# Minibinder variants against a GntR family transcriptional regulator

The target was a GntR family transcriptional regulator.

Target sequence: MSLNQKIRGSTRAYSYELIKERILHLELKPGTKISEKEIADELEVSRTPVREAFMKLAEEELLDIIPQSGTIVSHINLEHVEEGRFMREKIEKEIVALACASFAEEFKFRLETNIAMQEVCMDKNNFYRLFELDEEFHQILFQGTGKMRTWKMLQQLNIPFNRLRILRLSEDINSEIIISQHKEIYQLIKERQTEQAMKVMEAHLRLVVVEQETVKAKYPHYFI

Starting binder: MDIVKALKRLFKKYIGTTDDPYEFFDNVIDEFREEAGDDYLIEVMYFEKDNPEDNTKTVVAEVVVVPADADEDDLDAPETYYVVFTKDLSNQ

Modelled complex:
């Protein structure tokens, strides 16, 4: 696939992905006002694909379209963060248990080398790339246990949770601990230590509970 | 094709034949592309990290593999693999 084919055949997809990227990278911060016209002018596209992108982003809790007032980048809803965290914790504890029982060598290799890449990105202080690698680590667990439909469903609820995770990584909060826990989970899967792997995954996904107070104190205006 | 088996075999084949990470990856990736043939689209990007504590340099090849017949809008079709080479700088 070429970049030109992607752009030519999917102007709405291009507009949506670019705006989403800017929101998730914190280039468009929570509370920022944006307009369809300004975005369309910047991207050199018509307003229709941008409007469609705005509507999809609003469904995903990334934009608030406020009648007669305009559009803002959504604030992070801590109740929705907790719902996402809760679901991830309960489901992923079972996912690592399944991985401890049976996990093909292909997926073990992918976890190992993904962790190596996380270490490279941590030293370069590239928080969004580190977030992507973190998500990939978890996705590999779902893929290797045959639960990709479950992973895709969780991604619809994960946006507020992920925005908090990206924000903590941008502040370098617990990045070393997070990678250490990925290494520990990987090793415990290799050793088939089911109960301990579940405990580490639980602790890993509960880091957000402490972290949200730290980031809220620093950025109170990002949250609702 | 078993991508992980191929990459691990090619890693083992070429490890130790050169101290240059990019020469190493040229060998591994070129042969991997030949084995994949027209069945896959393969894109590679390289990342580097200096490890002054160990006097080593790590280079990672990010290998993105897409079945050639995958729908271009199928965001789940790409699979990403990493191949890691660490160069010892102690004799530099």
């Amino acid at each position: 696939m070429s970049l030109n084919q992607k752009i030519r055949g999917s102007t709405r997809a291009y507009s949506y992905e670019l705006i989403k990227e800017r929101i998730l990278h914190l280039e468009l911060k929570p509370g920022t006002k944006i307009s369809e016209k300004e975005i369309a002018d910047e991207l050199e596209v018509s307003r229709t694909p941008v409007r469609e992108a705005f509507m999809k982003l609003a469904e995903e809790e990334l934009l608030d379209i406020i009648p007669q007032s305009g559009t803002i980048v959504s604030h992070i809803n801590l109740e929705h963060v907790e719902e996402g965290r809760f679901m991830r914790e309960k489901i992923e504890k079972e996912i690592v248990a399944l991985a401890c029982a049976s996990f093909a060598e292909e997926f073990k290799f992918r976890l190992e080398t993904n962790i190596a890449m996380q270490e490279v990105c941590m030293d370069k202080n590239n928080f969004y790339r580190l977030f992507e690698l973190d998500e990939e680590f978890h996705q590999i667990l779902f893929q290797g246990t045959g639960k990709m439909r479950t992973w895709k469903m969780l991604q619809q609820l994960n946006i507020p949770f992920n925005r908090l995770r990206i924000l903590r990584l941008s502040e370098d909060i617990n990045s070393e601990i997070i990678i250490s826990q990925h290494k520990e989970i990987y090793q415990l899967i290799k050793e088939r230590q089911t109960e301990q792997a579940m405990k580490v995954m639980e602790a890993h996904l509960r880091l957000v509970v402490v972290e949200q107070e730290t980031v809220k104190a620093k950025y109170p205006h990002y949250f609702i | 094709m078993d991508i992980v088996k191929a990459l691990k075999r090619l890693f083992k084949k070429y490890i130790g034949t050169t101290d240059d990470p990019y020469e190493f990856f040229d060998n591994v990736i070129d042969e991997f592309r030949e084995e994949a043939g027209d069945d896959y689209l393969i894109e590679v990007m390289y990342f580097e990290k200096d490890n002054p504590e160990d006097n080593t340099k790590t280079v990672v090849a990010e290998v993105v593999v897409v079945p050639a017949d995958a729908d271009e809008d199928d965001l789940d079709a790409p699979e990403t693999y990493y191949v890691v080479f660490t160069k010892d700088l102690s004799n530099q």

However plausible they look, the structures and binding effects described here were all computed, not measured.

## 1. E62D

The change E62D ranked far worse than the starting binder, which remained the working design. On the binder's second strand, E62 had formed a salt bridge with target R129. With aspartate there, the binder could not be placed reliably on the target. Aspartate keeps the negative charge but is one methylene shorter, so the salt bridge may have depended on the reach of glutamate.

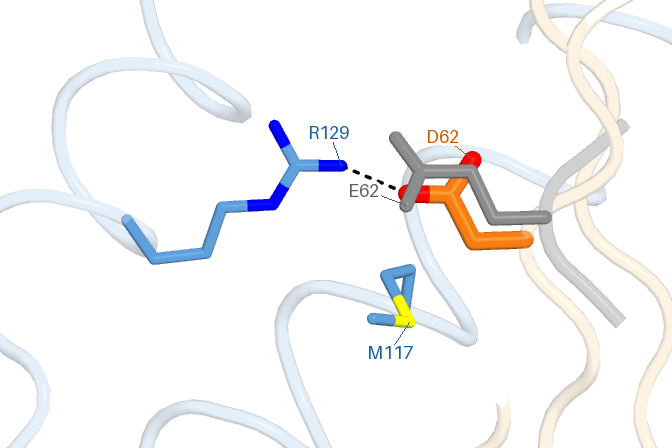
E62D in close-up, with the old side chain in gray, the new one in orange, and target M117 and R129 in blue. Each close-up shows one of several predicted models, with close polar atoms joined by dashes; the text follows the consensus of the predictions, so the two can differ.

## 2. K49N and E62D

Combining K49N with E62D also left the variant far behind in the prediction. Binder K49, on the first strand, had rested against target V120 and D123, while binder E62 had paired with target R129. No dependable arrangement emerged once both were shortened. Because E62D had already caused a large drop by itself, this variant said little about asparagine at position 49.

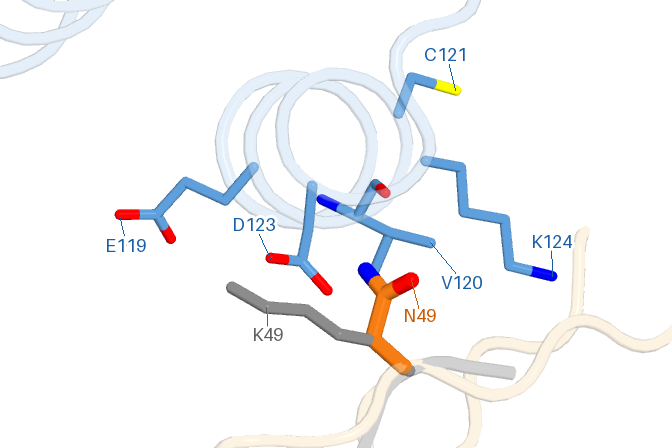
K49N near target E119, V120, D123 and K124, with the variant superimposed on the earlier design's pose.

## 3. V4M

V4M underperformed the working design in silico by a wide margin. In the binder's first helix, V4 had contacted target E106 and F109, whereas methionine lay against target F109 and R110. On the binder's third strand, E79 lost its salt bridge to target R110, and Y81 lost its contact with the same arginine. Binder D2 also came close to target E106, bringing like charges together. The long, flexible methionine may have unsettled the way the helix and strand met this part of the target.

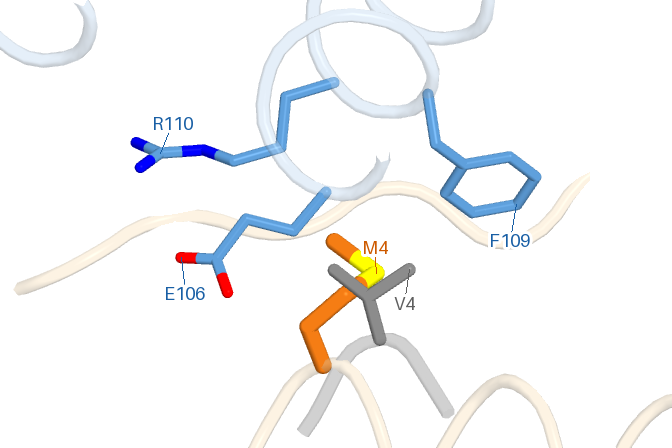
V4M shown with target E106, F109 and R110.

## 4. V4L and L75D

The variant carrying V4L and L75D ranked far worse. Leucine at binder position 4 kept valine's contacts with target E106 and F109, and binder loop position 75 had no consistent contact with the target before or after. Elsewhere, binder E79 and Y81 again lost their interactions with target R110. Either the larger helix residue or the new charge in the loop could have been responsible, and the variant did not separate them.

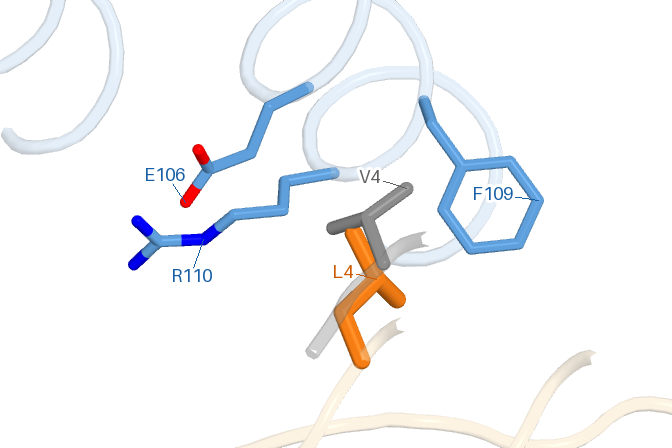
V4L beside target E106, F109 and R110.

## 5. E62Y

With E62Y, the binder came out far behind the working design in the prediction. Tyrosine removed the charge that had paired with target R129 and put a bulky ring in its place, and the modelled binding mode became uncertain. Taken with E62D, this suggested that binder position 62 needed both a negative charge and enough length to deliver it.

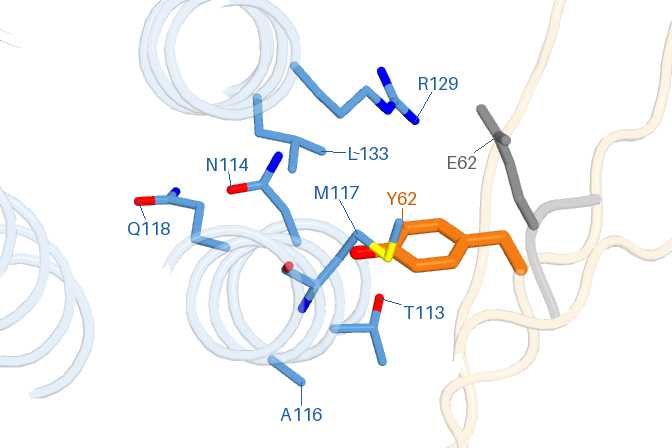
E62Y overlaid on the earlier design's pose, among target residues including T113, M117, R129 and L133.

## 6. K49D and D50L

Together, K49D and D50L underperformed heavily in silico. Binder K49 had lain against target V120 and D123, while its strand neighbor D50 had made no lasting contact. The variant had no well-defined position on the target. Aspartate at position 49 may have been repelled by target D123, and it offered less hydrocarbon to target V120, but an effect of D50L could not be excluded.

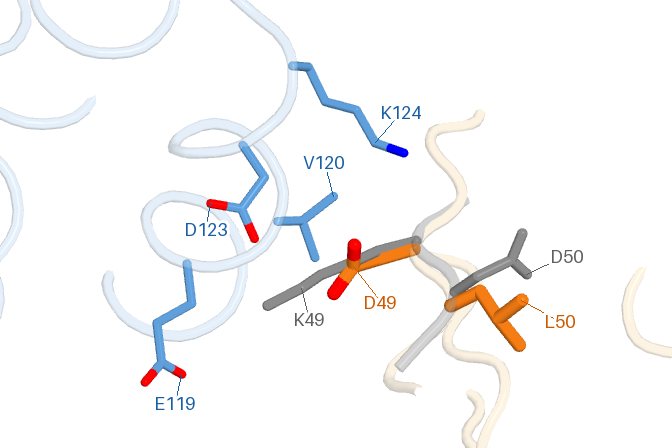
K49D and D50L with target E119, V120, D123 and K124.

## 7. Y82V

Y82V ranked far below the working design. From the binder's third strand, Y82 had nestled against target T113, N114, M117, L133 and E136, with hydrogen bonds to target R129 and E136. With valine, no trustworthy complex was predicted. Valine suits a strand, but it has neither a broad ring nor a hydroxyl, and it probably could not replace either the buried surface or the hydrogen bonds.

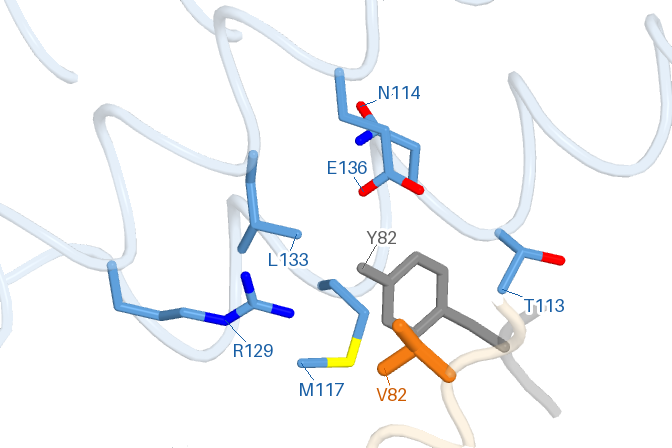
Y82V among target T113, N114, M117, R129, L133 and E136.

## 8. K49R and Y81D

The prediction put the pair K49R and Y81D far behind. Binder K49 had contacted target V120 and D123, and binder Y81 had leaned on target R110. The variant's placement was too uncertain to assign new contacts. Arginine preserved the charge at position 49, so trading an aromatic ring for a short acid that is poorly suited to strands looked the likelier cause. Neither change was tested alone, however.

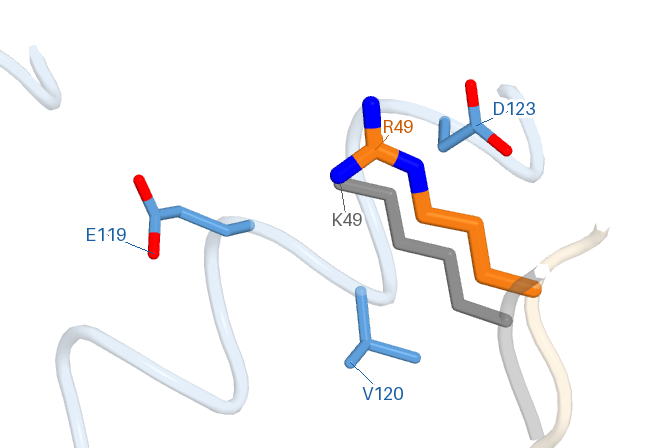
K49R next to target E119, V120 and D123, with the variant aligned to the earlier design's pose.

## 9. K8F and E79L

A variant with K8F and E79L greatly underperformed in silico. In the working design, binder K8 had reached from the first helix to target F109, and binder E79 had formed a salt bridge with target R110. The variant could not be positioned with any certainty. Leucine cannot form that salt bridge, which offered one explanation, but whether phenylalanine at position 8 helped or hurt remained unknown.

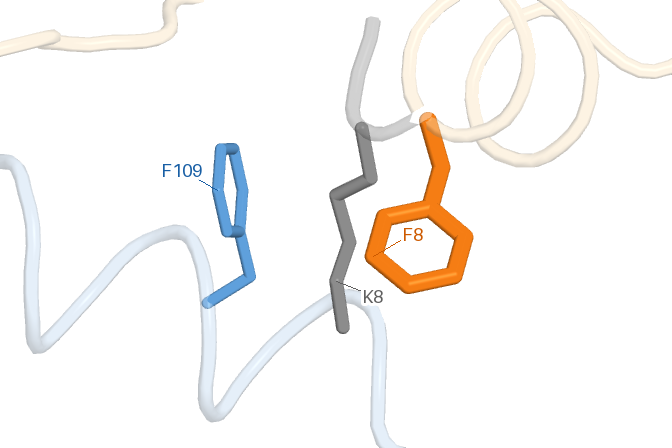
K8F and target F109, with the variant superimposed on the earlier design's pose.

## 10. L41S

L41S ranked about level with the working design and was not carried forward. On the binder's first strand, L41 had only grazed target M1, and serine made no persistent contact. The tolerance of a small polar residue suggested that this leucine contributed little to the starting interface.

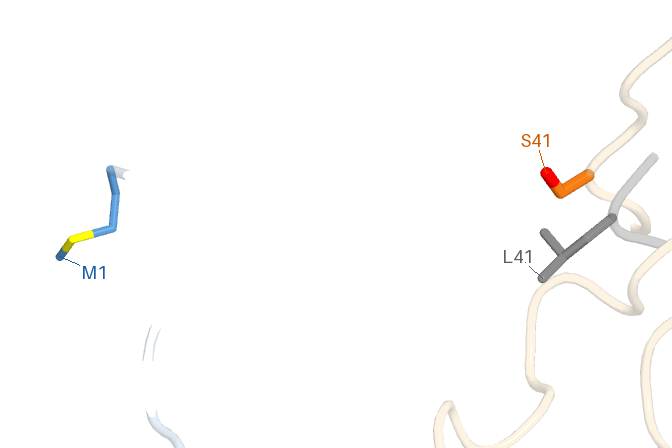
L41S shown with target M1.

## 11. K8Y

K8Y outperformed the starting binder in silico by a large margin, and this variant became the working design. Where lysine had contacted only target F109, tyrosine lay against target E105, E106 and F109. Other contacts along the binder's helix changed too: V4 exchanged target F109 for target F107, K5 met target E106, and F11 met target F109. The salt bridge between binder D76 and target K152 was lost.

The broad tyrosine ring probably seated the binder's helix more fully against the target's, with a polar hydroxyl suited to the acidic edge of the patch. The earlier K8F variant could not show whether that hydroxyl was needed, because it had also carried E79L.

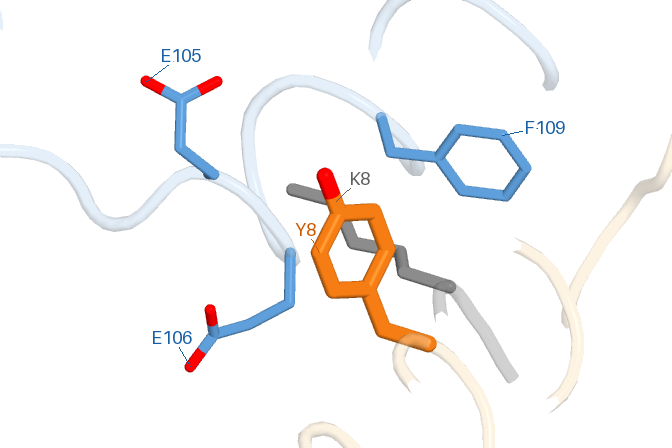
K8Y with target E105, E106 and F109, the earlier binder being overlaid on the variant's pose.

## 12. V4L and I42W

Adding V4L and I42W brought the binder out ahead in the prediction, and both changes joined K8Y in the working design. Leucine kept valine's contacts with target E106 and F107 and extended to target F109 and R110. Binder W42, like the isoleucine before it, only brushed target L3. Binder V66 gained a contact with target K6, as did binder V84 with target A116. Meanwhile, binder I15 left target F109, and binder Y82 lost its contact with target N114 and its hydrogen bond to target E136.

Fuller packing by leucine was a plausible source of the gain, although its effect was not isolated from that of I42W. V4L had also been part of the much poorer variant 4, so its value may have depended on Y8 being present, or the accompanying changes may have made the difference.

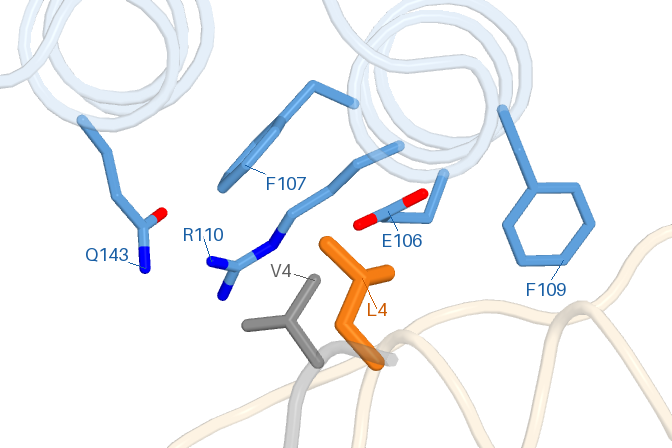
V4L among target E106, F107, F109, R110 and Q143.

## 13. D69E

D69E came out roughly even with the working design in the prediction and was not kept. In this binder loop, aspartate and glutamate alike made only glancing contact with target K6. The extra methylene preserved the charge and added no firm interaction, which probably explained the lack of effect.

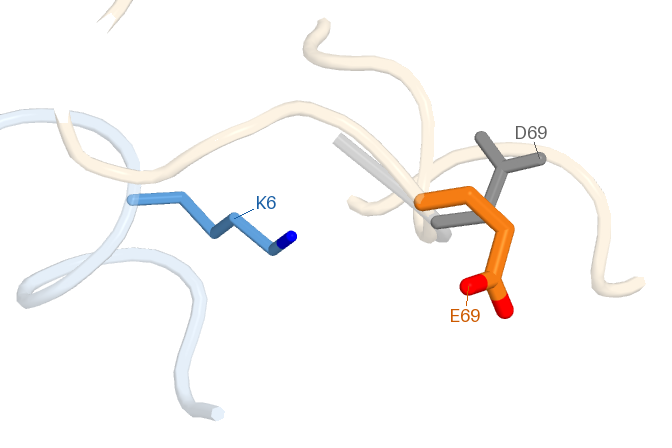
D69E beside target K6.

## 14. D19N and E43D

The changes D19N and E43D left the ranking about the same, and the working design stood. Binder loop position 19 had no regular contact with the target in either form. On the binder's first strand, E43 had rested against target L3, which the shorter aspartate scarcely reached. Binder D73 also lost a hydrogen bond to the backbone of target S10. These particular contacts near the target's N-terminus therefore seemed to matter little.

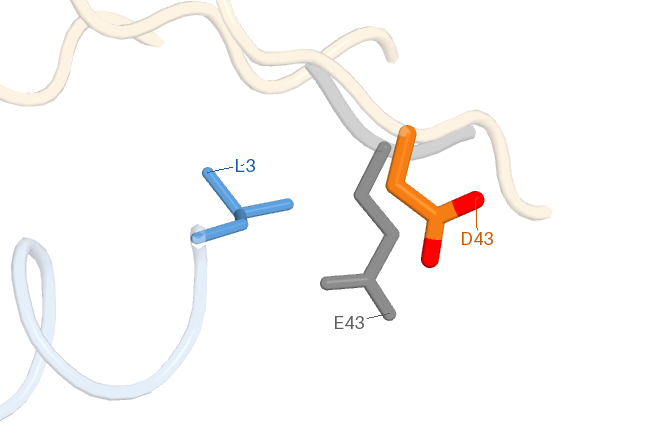
E43D shown with target L3.

## 15. F11N and T86V

With F11N and T86V, the variant ranked far worse than the working design. Binder F11 had sat against target F109, whereas binder T86, on the third strand, had no sustained contact. The prediction no longer settled on a clear binding mode. Replacing an aromatic partner of target F109 with a small polar amide was the likelier cause, though T86V may have contributed.

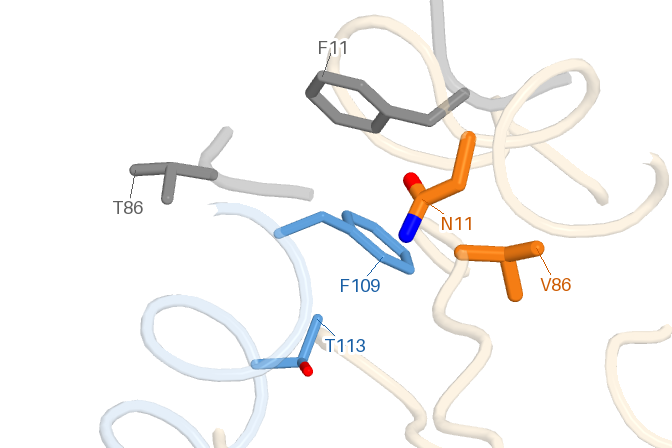
F11N and T86V with target F109 and T113.

## 16. F47I and V60F

F47I combined with V60F underperformed in silico, though less severely than the preceding variant, and neither change was kept. Binder F47 had covered target M117 and V120, while isoleucine reached only M117. On the binder's second strand, V60 had touched target M117, and phenylalanine added target A116 and V120.

Binder K49 traded its packing against target D123 for a salt bridge. Binder E72 met target S10, and binder D73 gained a salt bridge with target R12 but lost its hydrogen bond to the backbone of target S10. Binder L4 lost target F109. The contacts did not clearly explain the drop, although moving the ring from one strand to the other may have disturbed the overall fit.

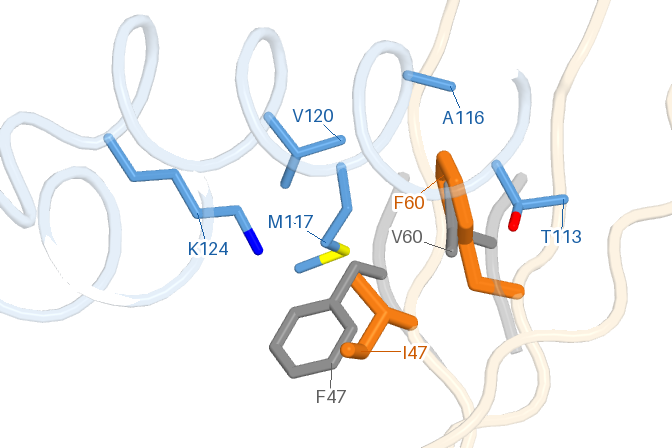
V60F and F47I facing target T113, A116, M117, V120 and K124.

## The best-ranked design

Variant 12 was the best overall. It carried V4L, K8Y and I42W, ranked far better than the starting binder, and had a confidently predicted interface.

Final sequence: MDILKALYRLFKKYIGTTDDPYEFFDNVIDEFREEAGDDYLWEVMYFEKDNPEDNTKTVVAEVVVVPADADEDDLDAPETYYVVFTKDLSNQ

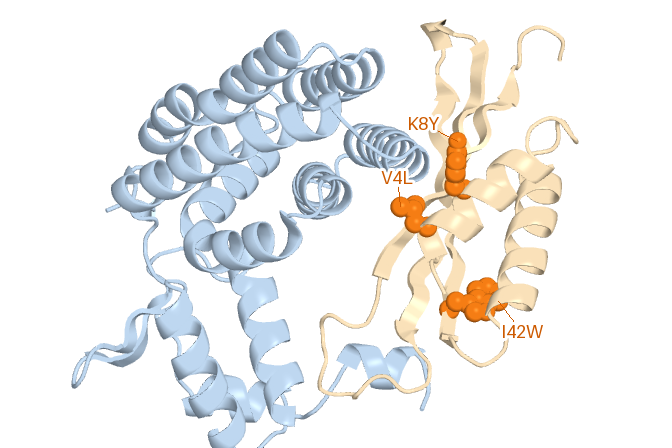
The whole final complex, with the target in pale blue, the binder in pale orange, and the side chains that differ from the start as orange spheres.

## What this target wants from a binder

The predictions favored broad coverage of the target's helical surface from E105 to D123. On the binder's first helix, that meant tyrosine at position 8 against target E105, E106 and F109, the only change that improved the ranking by itself. Alongside Y8, they favored an aromatic F11 against target F109 and a branched aliphatic L4 reaching target F107 and R110, though the evidence for both came from paired changes.

On the binder's strands, the clearest preferences were glutamate at position 62, for a salt bridge with target R129, and tyrosine at position 82, which covered target T113, M117 and L133 and hydrogen-bonded to R129. Paired changes gave weaker support for keeping an aromatic F47 and a compact V60 over target M117, a long, positive K49 beside target V120 and D123, and an aromatic Y81 against target R110.

The predictions disfavored methionine at binder position 4 in the starting helix, a shorter acid or an aromatic ring at 62, and a small side chain such as valine at 82. The changes tried at binder positions 19, 41, 43 and 69 made little difference. New contacts did not ensure better predicted binding, so the results favored preserving the strands' fit around target M117 and R129 while filling out the helix's packing around target F109.